The target is nitrogen regulatory protein P-II from Entomospira, or possibly one domain of it. Its site is a mostly helical surface where charged and hydrophobic side chains lie side by side.

Target sequence: MSQQEKLYRIEIIANQAVRDEIIKEFTVIGCNHYTEIPLAYGKGRQEPKQGDSIWPETNIILIIYANHKTLLDIKSAIAIIKETFPHEGIKMFVLEQS

Starting antibody Fv: VH: DVQLQESGPSLVKPSQTLSLTCSVTGDSITSRAWSWIRKFPGNRLEYMGFVNYLGDTRYNPSLKSRISITRDTSKNQYYLDLNSVTTEDTATYYCANRAQDYWGQGTLVTVSA VL: DIVLTQSPATLSVTPGNSVSLSCRASQSVDEYLHWYQQKSHESPRLLIKYAEYRESGIPSRFSGSGSGTDFTLSINSVETEDFGMYFCQQGESAPRTFGGGTKLEIK

Predicted complex (target, then binder):
Amino acid sequence: MSQQEKLYRIEIIANQAVRDEIIKEFTVIGCNHYTEIPLAYGKGRQEPKQGDSIWPETNIILIIYANHKTLLDIKSAIAIIKETFPHEGIKMFVLEQS
Amino acid sequence: DVQLQESGPSLVKPSQTLSLTCSVTGDSITSRAWSWIRKFPGNRLEYMGFVNYLGDTRYNPSLKSRISITRDTSKNQYYLDLNSVTTEDTATYYCANRAQDYWGQGTLVTVSA
Amino acid sequence: DIVLTQSPATLSVTPGNSVSLSCRASQSVDEYLHWYQQKSHESPRLLIKYAEYRESGIPSRFSGSGSGTDFTLSINSVETEDFGMYFCQQGESAPRTFGGGTKLEIK
């Protein structure tokens, strides 16, 4: 069975610091239909360094409904951003719609 | 539509730096990521690396510190510098966008004494 | 690096007949396998992305299948303009790597 007919809900939770990089990748791959929650506060795992206080995370949330090809495009783009900015938090969740 | 054109010398001596230019028309070079790919005699292709739309680079580890990819956004050009070349660097060099759906026509560079 | 092995190295076919070209990866590349055509004195042309997705403008006689380590490019009813080199490329693991190519030639 071809994966081409399946639909996915994609949720990306990312640090504000990489927001513009992600949106630029979406433009490059032609991913023009997404919802952004532009400010989200989250309690994530933060490791205090040398006694530093816990730093609050300011995140965005991107929600995309996409076909299989667009999912693969997005996964590839996020992998490149993670390699370029390895210390910035980016999490991606994918749900197949049945 | 997007077009790419390689330019530079066709002959380079061993130990010198191979320098190529890719001129891009039909789009701004800041809107995409751009790659260099080469084809050796015998039809072997090698992905050399890319520069992204923010100016960050990734290189094939086989080329390590010999390779540099840069760009000039005012000229809409990006460049390849390959240092310390040997005859094994003789190849046809292509510029292409990172998605590899747009390619230049390629330029043959021969490395010989 | 992930090694892609293409077979056969040369495939002779009479126009109108159908062919299949093989690409095998040394480890799984999931769906991140792409197919290119390169005719003499031309640059490579992307045919198939992600194993099965035909690029815009590519004739429907080209199709791709496979996942993981074993991939096939099929050409139904080969036309005279189809002769040339065919390369697979993986994009799962850096650096991106290419197969050694299959030459499609007239029988």

All structures and outcomes here are computed predictions, and none has been checked by experiment. Binder residues carry a VH or VL prefix and are numbered sequentially along each chain; unprefixed residues belong to the target. Each mutant is compared with the parent, the best design so far, and its replacements are kept only if it improves on that parent.

What do VH Leu54→Ala in CDR-H2 and VL Tyr32→Phe in CDR-L1 do?

Result: The pair is expected to help, and this mutant becomes the parent. VL Phe32 keeps the tyrosine's contact with Leu72 and adds Lys75, so a less polar ring may suit their aliphatic side chains. VH Ala54 gives up the leucine's contact with Glu21, while VH Arg58 gains a hydrogen bond to the Thr84 backbone. Either replacement could be responsible.

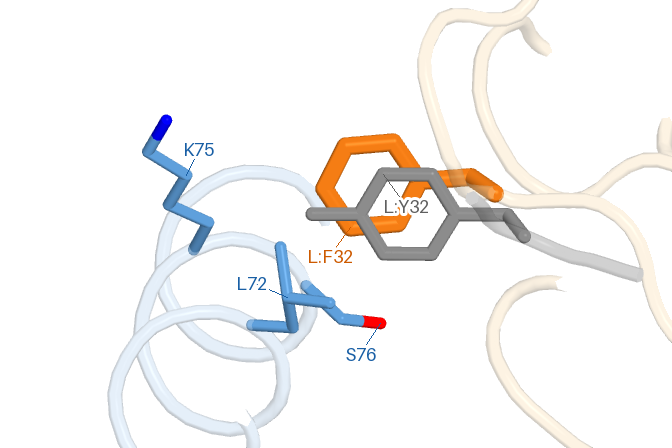
VL Tyr32→Phe, with the old side chain gray, the new one orange, and target residues Leu72, Lys75 and Ser76 blue. These views use one predicted model apiece and draw its polar contacts as dashes; the text goes by what most predictions agree on, which may be fewer bonds.

How does framework VL Lys49→Leu fare with VL Tyr50→Arg in CDR-L2?

Result: A large predicted loss. In the parent, both positions hold Asp73, the lysine by a salt bridge and the tyrosine by a hydrogen bond. Arginine could in principle pair with that acid, but the mutant cannot be placed reliably, so its contacts are unknown.

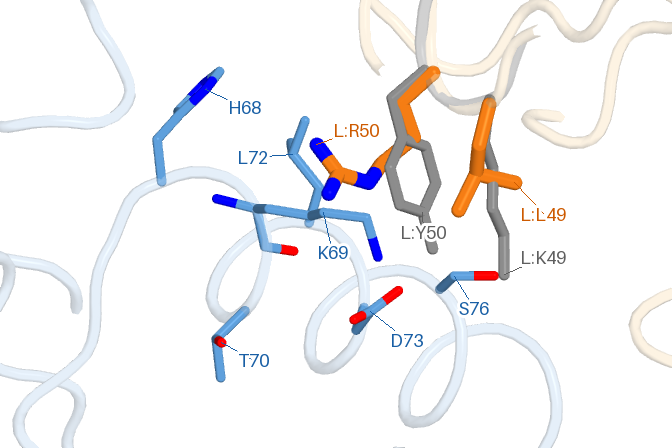
VL Tyr50→Arg and VL Lys49→Leu, laid onto the parent's pose near Lys69, Leu72 and Asp73.

What about VH Asp56→Ile in CDR-H2 with VL Ala94→Ser in CDR-L3?

Result: The calculation favors this mutant, and both replacements carry forward. VH Ile56 lies against Thr84 as the aspartate did, perhaps a better match for threonine's methyl group. VL Ser94 turns a glancing contact with Glu83 into a hydrogen bond. Together these seem to outweigh VH Arg58 losing its bond to the Thr84 backbone.

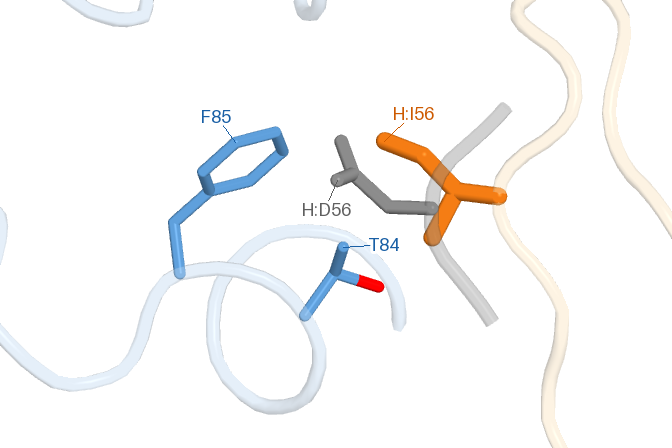
VH Asp56→Ile beside Thr84 and Phe85.

What follows from VL Glu31→Thr in CDR-L1 and VL Tyr53→Trp in CDR-L2?

Result: They are expected to hurt badly. The parent's glutamate touches Leu72, while its tyrosine rests against Gln4, His68 and Lys69 and hydrogen-bonds to His68. Tryptophan may be too bulky there, but no trustworthy pose emerges to check that idea.

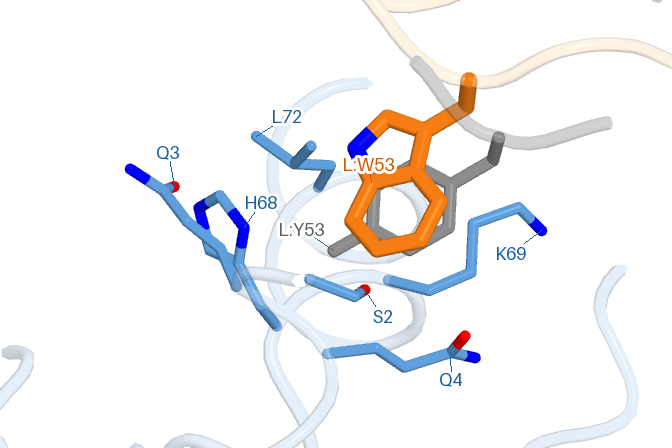
VL Tyr53→Trp near Gln4, His68 and Lys69.

How does VL Tyr53→Gln do alongside VH Arg98→Asn in CDR-H3?

Result: This mutant is strongly disfavored by the calculation. VH Arg98 forms a salt bridge with Glu25 and touches Ile80, a combination that short, neutral asparagine cannot reproduce. The VL ring by His68 goes too. The new binding geometry is too uncertain to show which matters more.

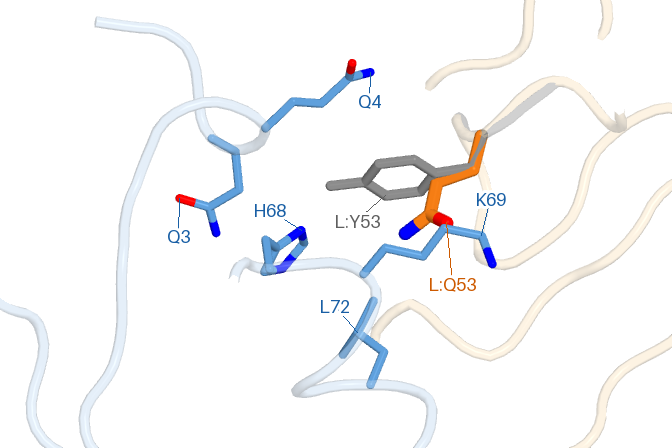
VL Tyr53→Gln, superimposed on the parent's pose by Gln4, His68 and Lys69.

And VL Tyr53→Ser with VH Arg32→Met in CDR-H1?

Result: The predicted loss is again large. VH position 32 only grazes Val28 with either side chain. VL Ser53 loses the His68 bond and scarcely reaches Gln4 and Lys69, and VL Phe32 slips off Lys75. The missing ring looks the likelier cause.

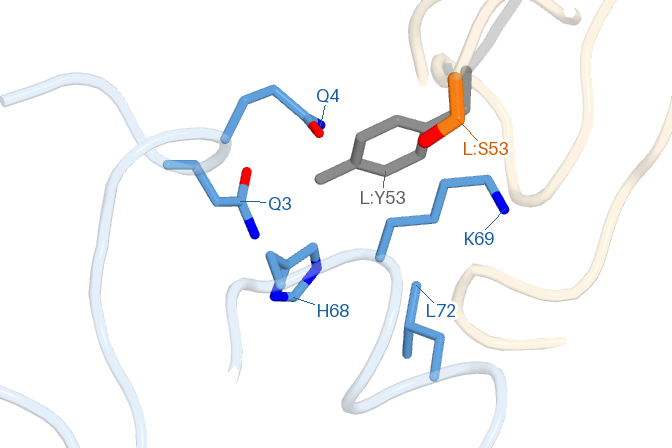
VL Tyr53→Ser with Gln4, His68 and Lys69.

What happens with VH Ser31→Ile in CDR-H1, VH Tyr53→Trp in CDR-H2, VL Glu52→His in CDR-L2 and VL Ser94→Asn together?

Result: The set is expected to hurt. VH Trp53 still engages Glu21 and Lys24 but loses the tyrosine's contact with Glu25, and VL Asn94 drops the hydrogen bond to Glu83. VH position 31 stays marginal near Val28, while VL His52 loses faint contacts with Gln3, Gln4 and His68. The blame cannot be divided among the four.

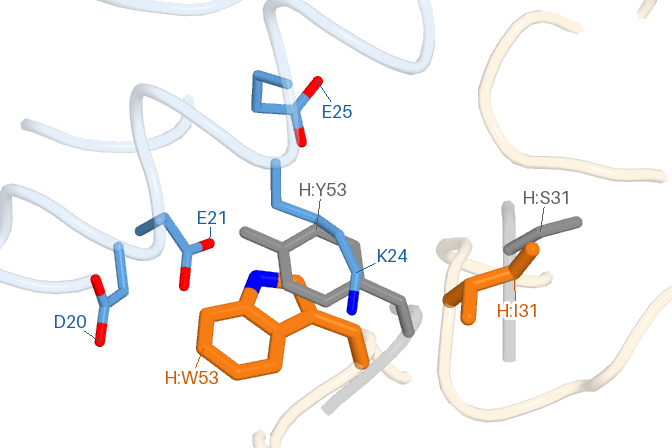
VH Tyr53→Trp and VH Ser31→Ile, shown with Glu21, Lys24 and Glu25.

What is the effect of VH Phe50→Glu in CDR-H2 plus VL Tyr50→Leu?

Result: The calculation disfavors them heavily. Leucine cannot make the tyrosine's hydrogen bond to Asp73, and glutamate puts a charge where phenylalanine brushed hydrophobic Ile80. Both are plausible costs, though the mutant has no dependable pose to confirm them.

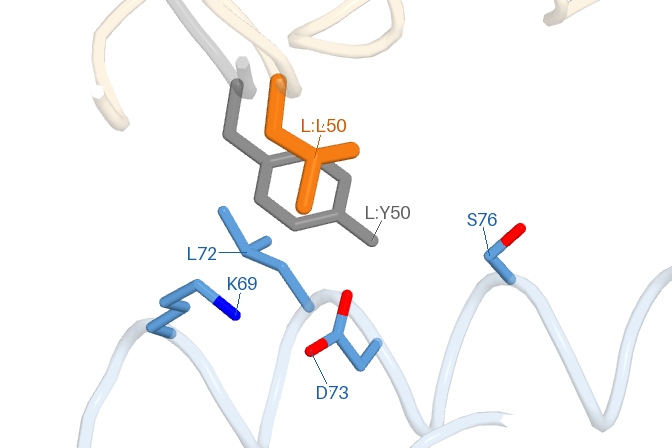
VL Tyr50→Leu near Lys69, Leu72, Asp73 and Ser76.

How about VL Tyr50→Asp with VH Arg58→Leu in CDR-H2?

Result: A large loss is predicted. VL Asp50 keeps Leu72 but loses Lys69, and it sets a negative charge beside Asp73, where repulsion probably takes the place of a hydrogen bond. VH Leu58 still touches Glu83 but cannot form the arginine's salt bridge.

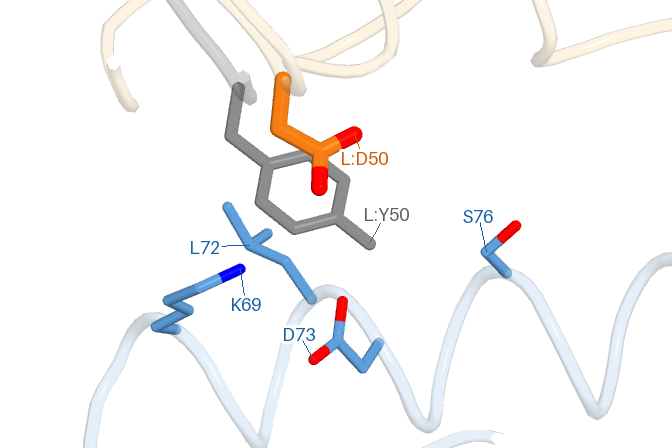
VL Tyr50→Asp beside Leu72 and Asp73.

What comes of VH Asn52→Ala and VH Tyr53→Met in CDR-H2, combined with VH Arg98→Val and VH Ala99→Tyr in CDR-H3?

Result: A predicted gain, making this the new parent. VH positions 52 and 99 previously had no stable contact. Now VH Ala52 meets Thr84, and VH Tyr99 spans Val28, Ile29, Ser76 and Ala77 while hydrogen-bonding to Glu25. VH Val98 keeps Ile80 but surrenders the Glu25 salt bridge. VH Met53 retains Lys24 and Glu25, trading a bond to the Glu21 backbone for contact with Val28.

Nearby, VH Phe50 settles against Ile80 and Glu83, and VH Arg58 regains the Thr84 backbone. Broader hydrophobic packing probably explains the gain, but the credit belongs to the group.

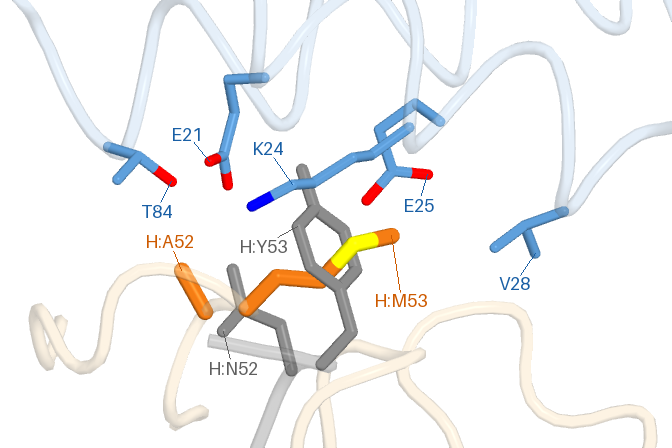
VH Tyr53→Met and VH Asn52→Ala with Lys24, Glu25, Val28 and Thr84.

What do VH Asp101→Glu in CDR-H3 and VL Ser93→Lys in CDR-L3 bring?

Result: Essentially no predicted change, so the parent stays. Neither position holds the target before or after, which probably explains the tolerance. VH Tyr99 exchanges its Val28 contact for one with Ile80.

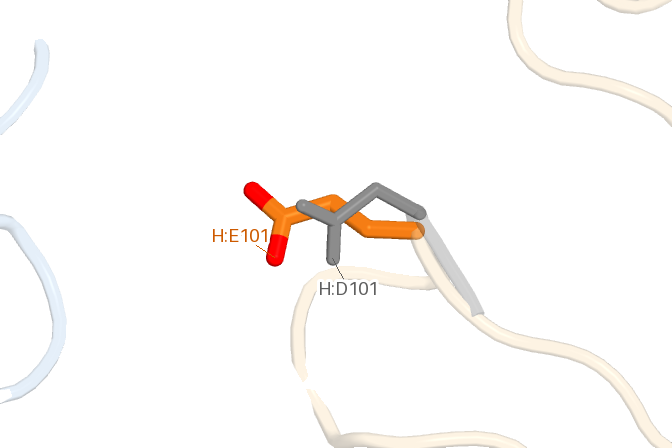
VH Asp101→Glu, with no target residue close enough to draw.

What if two rings gain a hydroxyl, through VH Phe50→Tyr and VL Phe32→Tyr?

Result: This is expected to hurt. VH Tyr50 keeps Ile80 and Glu83 and adds hydrogen bonds to Thr84 and the Ile80 backbone, while VL Tyr32 retains Leu72 and Lys75. VH Tyr99 trades Ser76 for Ile80. These contacts do not explain the loss, although burying hydroxyls can cost more than their new bonds repay.

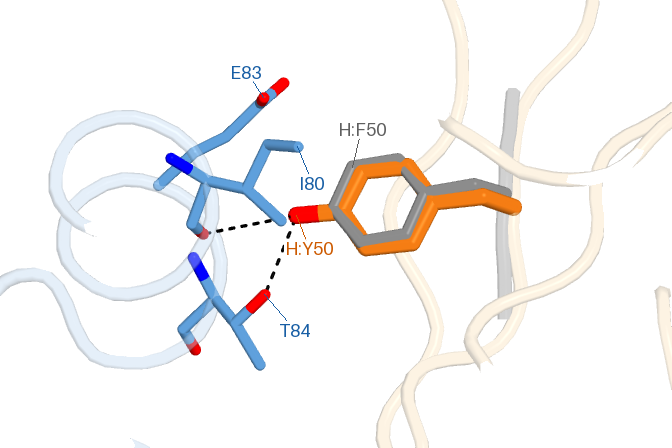
VH Phe50→Tyr beside Ile80, Glu83 and Thr84.

Where do VH Val98→Ile and VL Tyr53→Val lead?

Result: To a predicted loss. VH Ile98 touches Ile80 as valine did, but VL Val53 keeps only Lys69, apparently too short for Gln4 and His68. Elsewhere, VH Phe50 leaves Ile80 and VL Tyr50 loses a hydrogen bond to Ser76, so either chain could contribute.

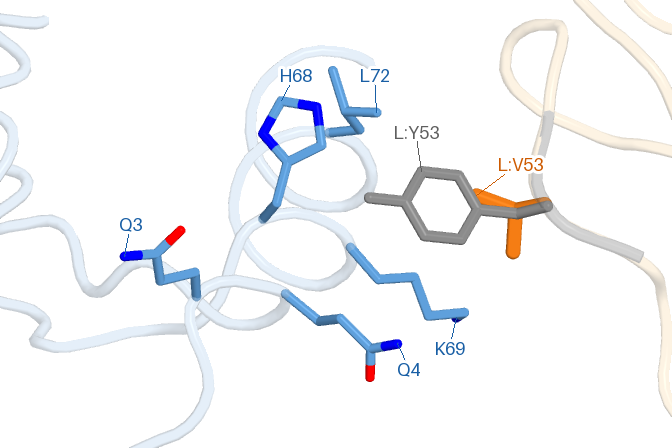
VL Tyr53→Val near Gln4, His68 and Lys69.

How does VL Tyr53→Phe fare with VL Ser94→Lys?

Result: The calculation rates it about level with the parent, which is retained. VL Phe53 loses His68 but still covers Gln4 and Lys69, and VL Lys94 touches Glu83 without the serine's hydrogen bond. Unless the two effects cancel, a six-membered ring seems to matter more than its hydroxyl at VL position 53.

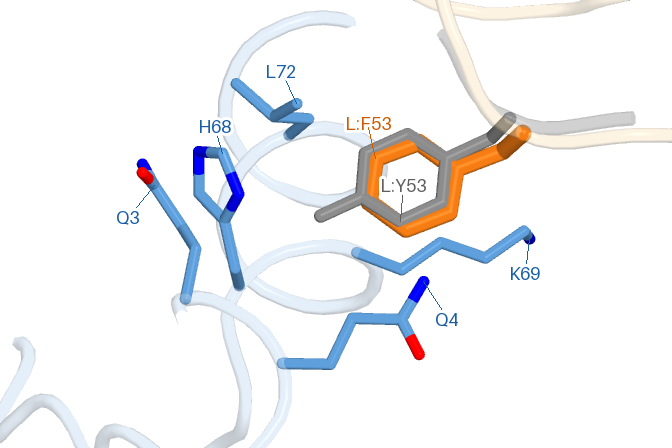
VL Tyr53→Phe alongside Gln4, His68 and Lys69.

What about two asparagines, VH Ala54→Asn and VL Glu52→Asn?

Result: The predicted effect is neutral, and neither is kept. VH Asn54 makes fuller contact with Glu21, while VH Ala52 loses Thr84. VL Asn52 sheds only faint contacts with Gln3 and His68. Both replaced positions appear peripheral.

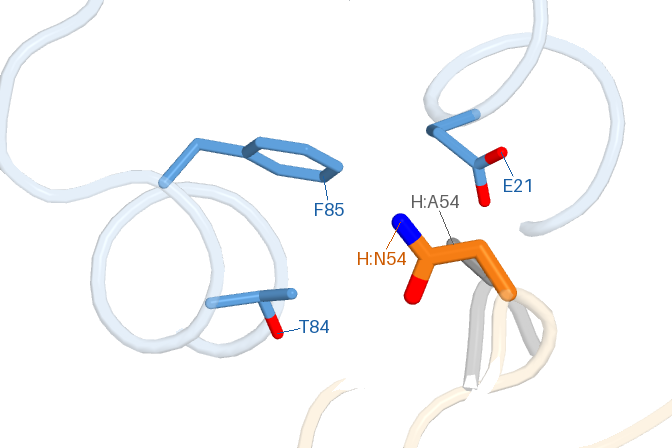
VH Ala54→Asn with Glu21, Thr84 and Phe85.

What does VL Tyr50→Gln do when paired with VL Glu52→Thr?

Result: The pair is disfavored by the calculation. Glutamine still hydrogen-bonds to Asp73 and Ser76 and touches Leu72, but lacks the ring's packing against Lys69 and Asp73. VL Thr52 makes no lasting contact, VL Glu31 loses a bond to His68, and VH Phe50 leaves Ile80. Polar bonds seem to replace only part of what tyrosine offers.

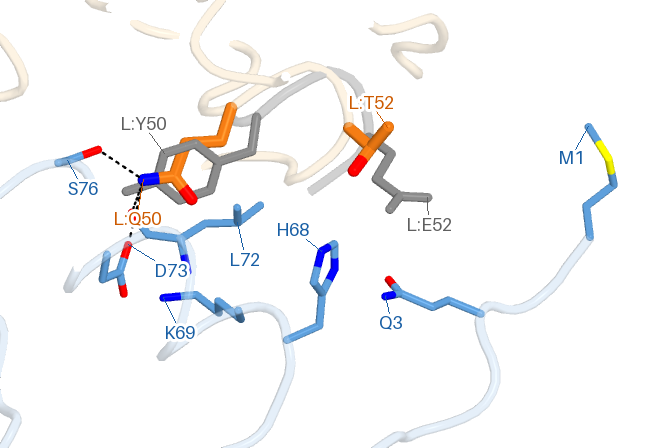
VL Tyr50→Gln and VL Glu52→Thr near His68, Lys69, Asp73 and Ser76.

How do VH Arg58→Tyr and VH Tyr99→Phe compare with the parent?

Result: They are expected to hurt. The arginine hydrogen-bonds to the backbones of Glu83 and Thr84, whereas VH Tyr58 merely skims Glu83. VH Phe99 lies against Val28, Ser76 and Ile80, but loses Ile29, Ala77 and the hydroxyl's bond to Glu25. Either lost polar anchor could account for the outcome.

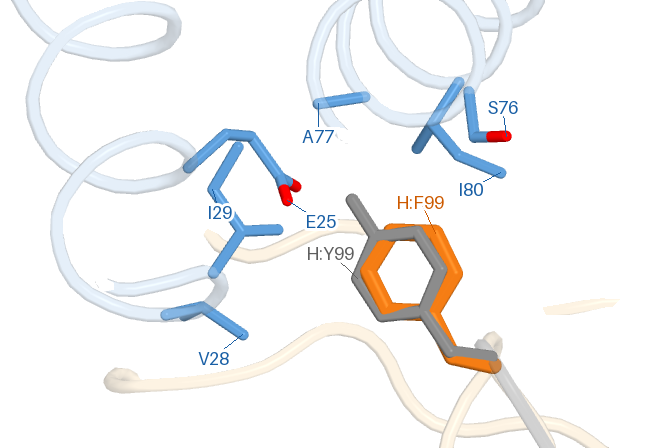
VH Tyr99→Phe among Glu25, Val28, Ile29, Ser76, Ala77 and Ile80.

What happens with VH Ala54→Tyr and VL Tyr50→Lys?

Result: A large predicted loss. VL Lys50 forms a salt bridge with Asp73 and keeps Leu72, but gives up Lys69 and the tyrosine's hydrogen bonds, and VL Glu31 loses its His68 bond. VH Tyr54 adds packing against Glu21 and Lys24. A complementary charge appears to be a poor substitute for the VL ring, though the bulkier VH residue may share the blame.

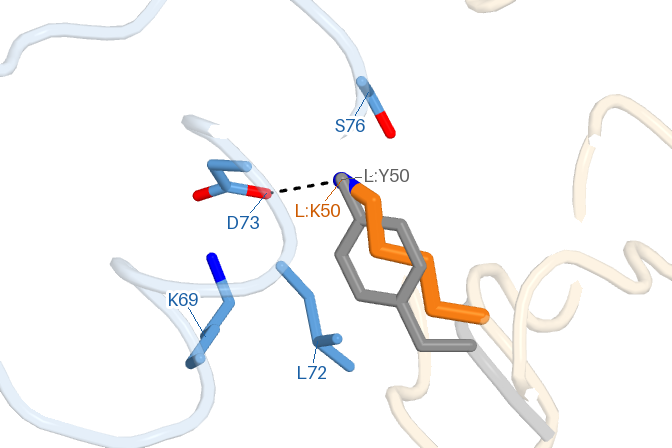
VL Tyr50→Lys beside Lys69, Leu72, Asp73 and Ser76.

The best design overall is the tenth mutant, a large predicted gain over the start. It carries VH Asn52→Ala, VH Tyr53→Met, VH Leu54→Ala, VH Asp56→Ile, VH Arg98→Val, VH Ala99→Tyr, VL Tyr32→Phe and VL Ala94→Ser, and its interface is modelled with confidence.

Final design: VH: DVQLQESGPSLVKPSQTLSLTCSVTGDSITSRAWSWIRKFPGNRLEYMGFVAMAGITRYNPSLKSRISITRDTSKNQYYLDLNSVTTEDTATYYCANVYQDYWGQGTLVTVSA VL: DIVLTQSPATLSVTPGNSVSLSCRASQSVDEFLHWYQQKSHESPRLLIKYAEYRESGIPSRFSGSGSGTDFTLSINSVETEDFGMYFCQQGESSPRTFGGGTKLEIK

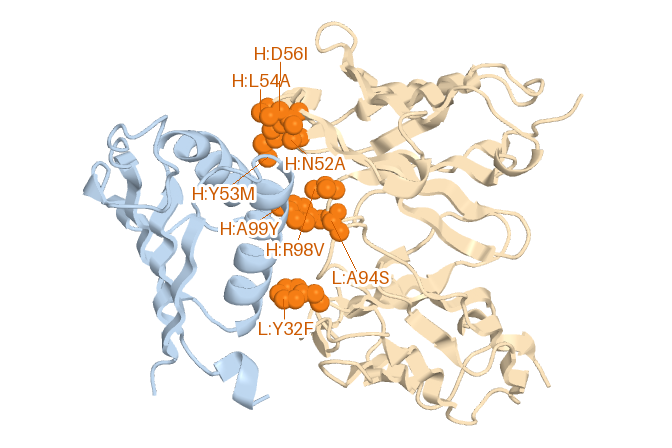
The final complex, with the target pale blue, the binder pale orange, and side chains that differ from the start as orange spheres.

So what does this target want? Every mutant combines replacements, so preferences at single positions are inferences. The predictions most consistently favor two CDR-L2 rings. VL Tyr50 combines packing on Lys69 and Leu72 with hydrogen bonds to Asp73 and Ser76, and tyrosine or phenylalanine at VL position 53 covers Gln4 and Lys69. Around them, VL Lys49 pairs with Asp73, and VL Glu31 and VL Phe32 meet Leu72.

In VH, the predictions favor nonpolar side chains across the helical surface: VH Met53 at Val28, VH Phe50 and VH Val98 at Ile80, and VH Ala52 and VH Ile56 at Thr84. Hydrogen-bond donors complete the patch, with VH Tyr99 reaching Glu25 and VH Arg58 holding the backbone of Glu83 and Thr84. VH position 101 and VL positions 93 and 94 look more forgiving.

The calculations argue against nonaromatic residues at either CDR-L2 tyrosine, tryptophan at position 53 of either chain, an acid facing Asp73 or Ile80, and adding hydroxyls to VH Phe50 and VL Phe32 together. On this surface, they favor keeping a well-packed ring over trading it for a new salt bridge.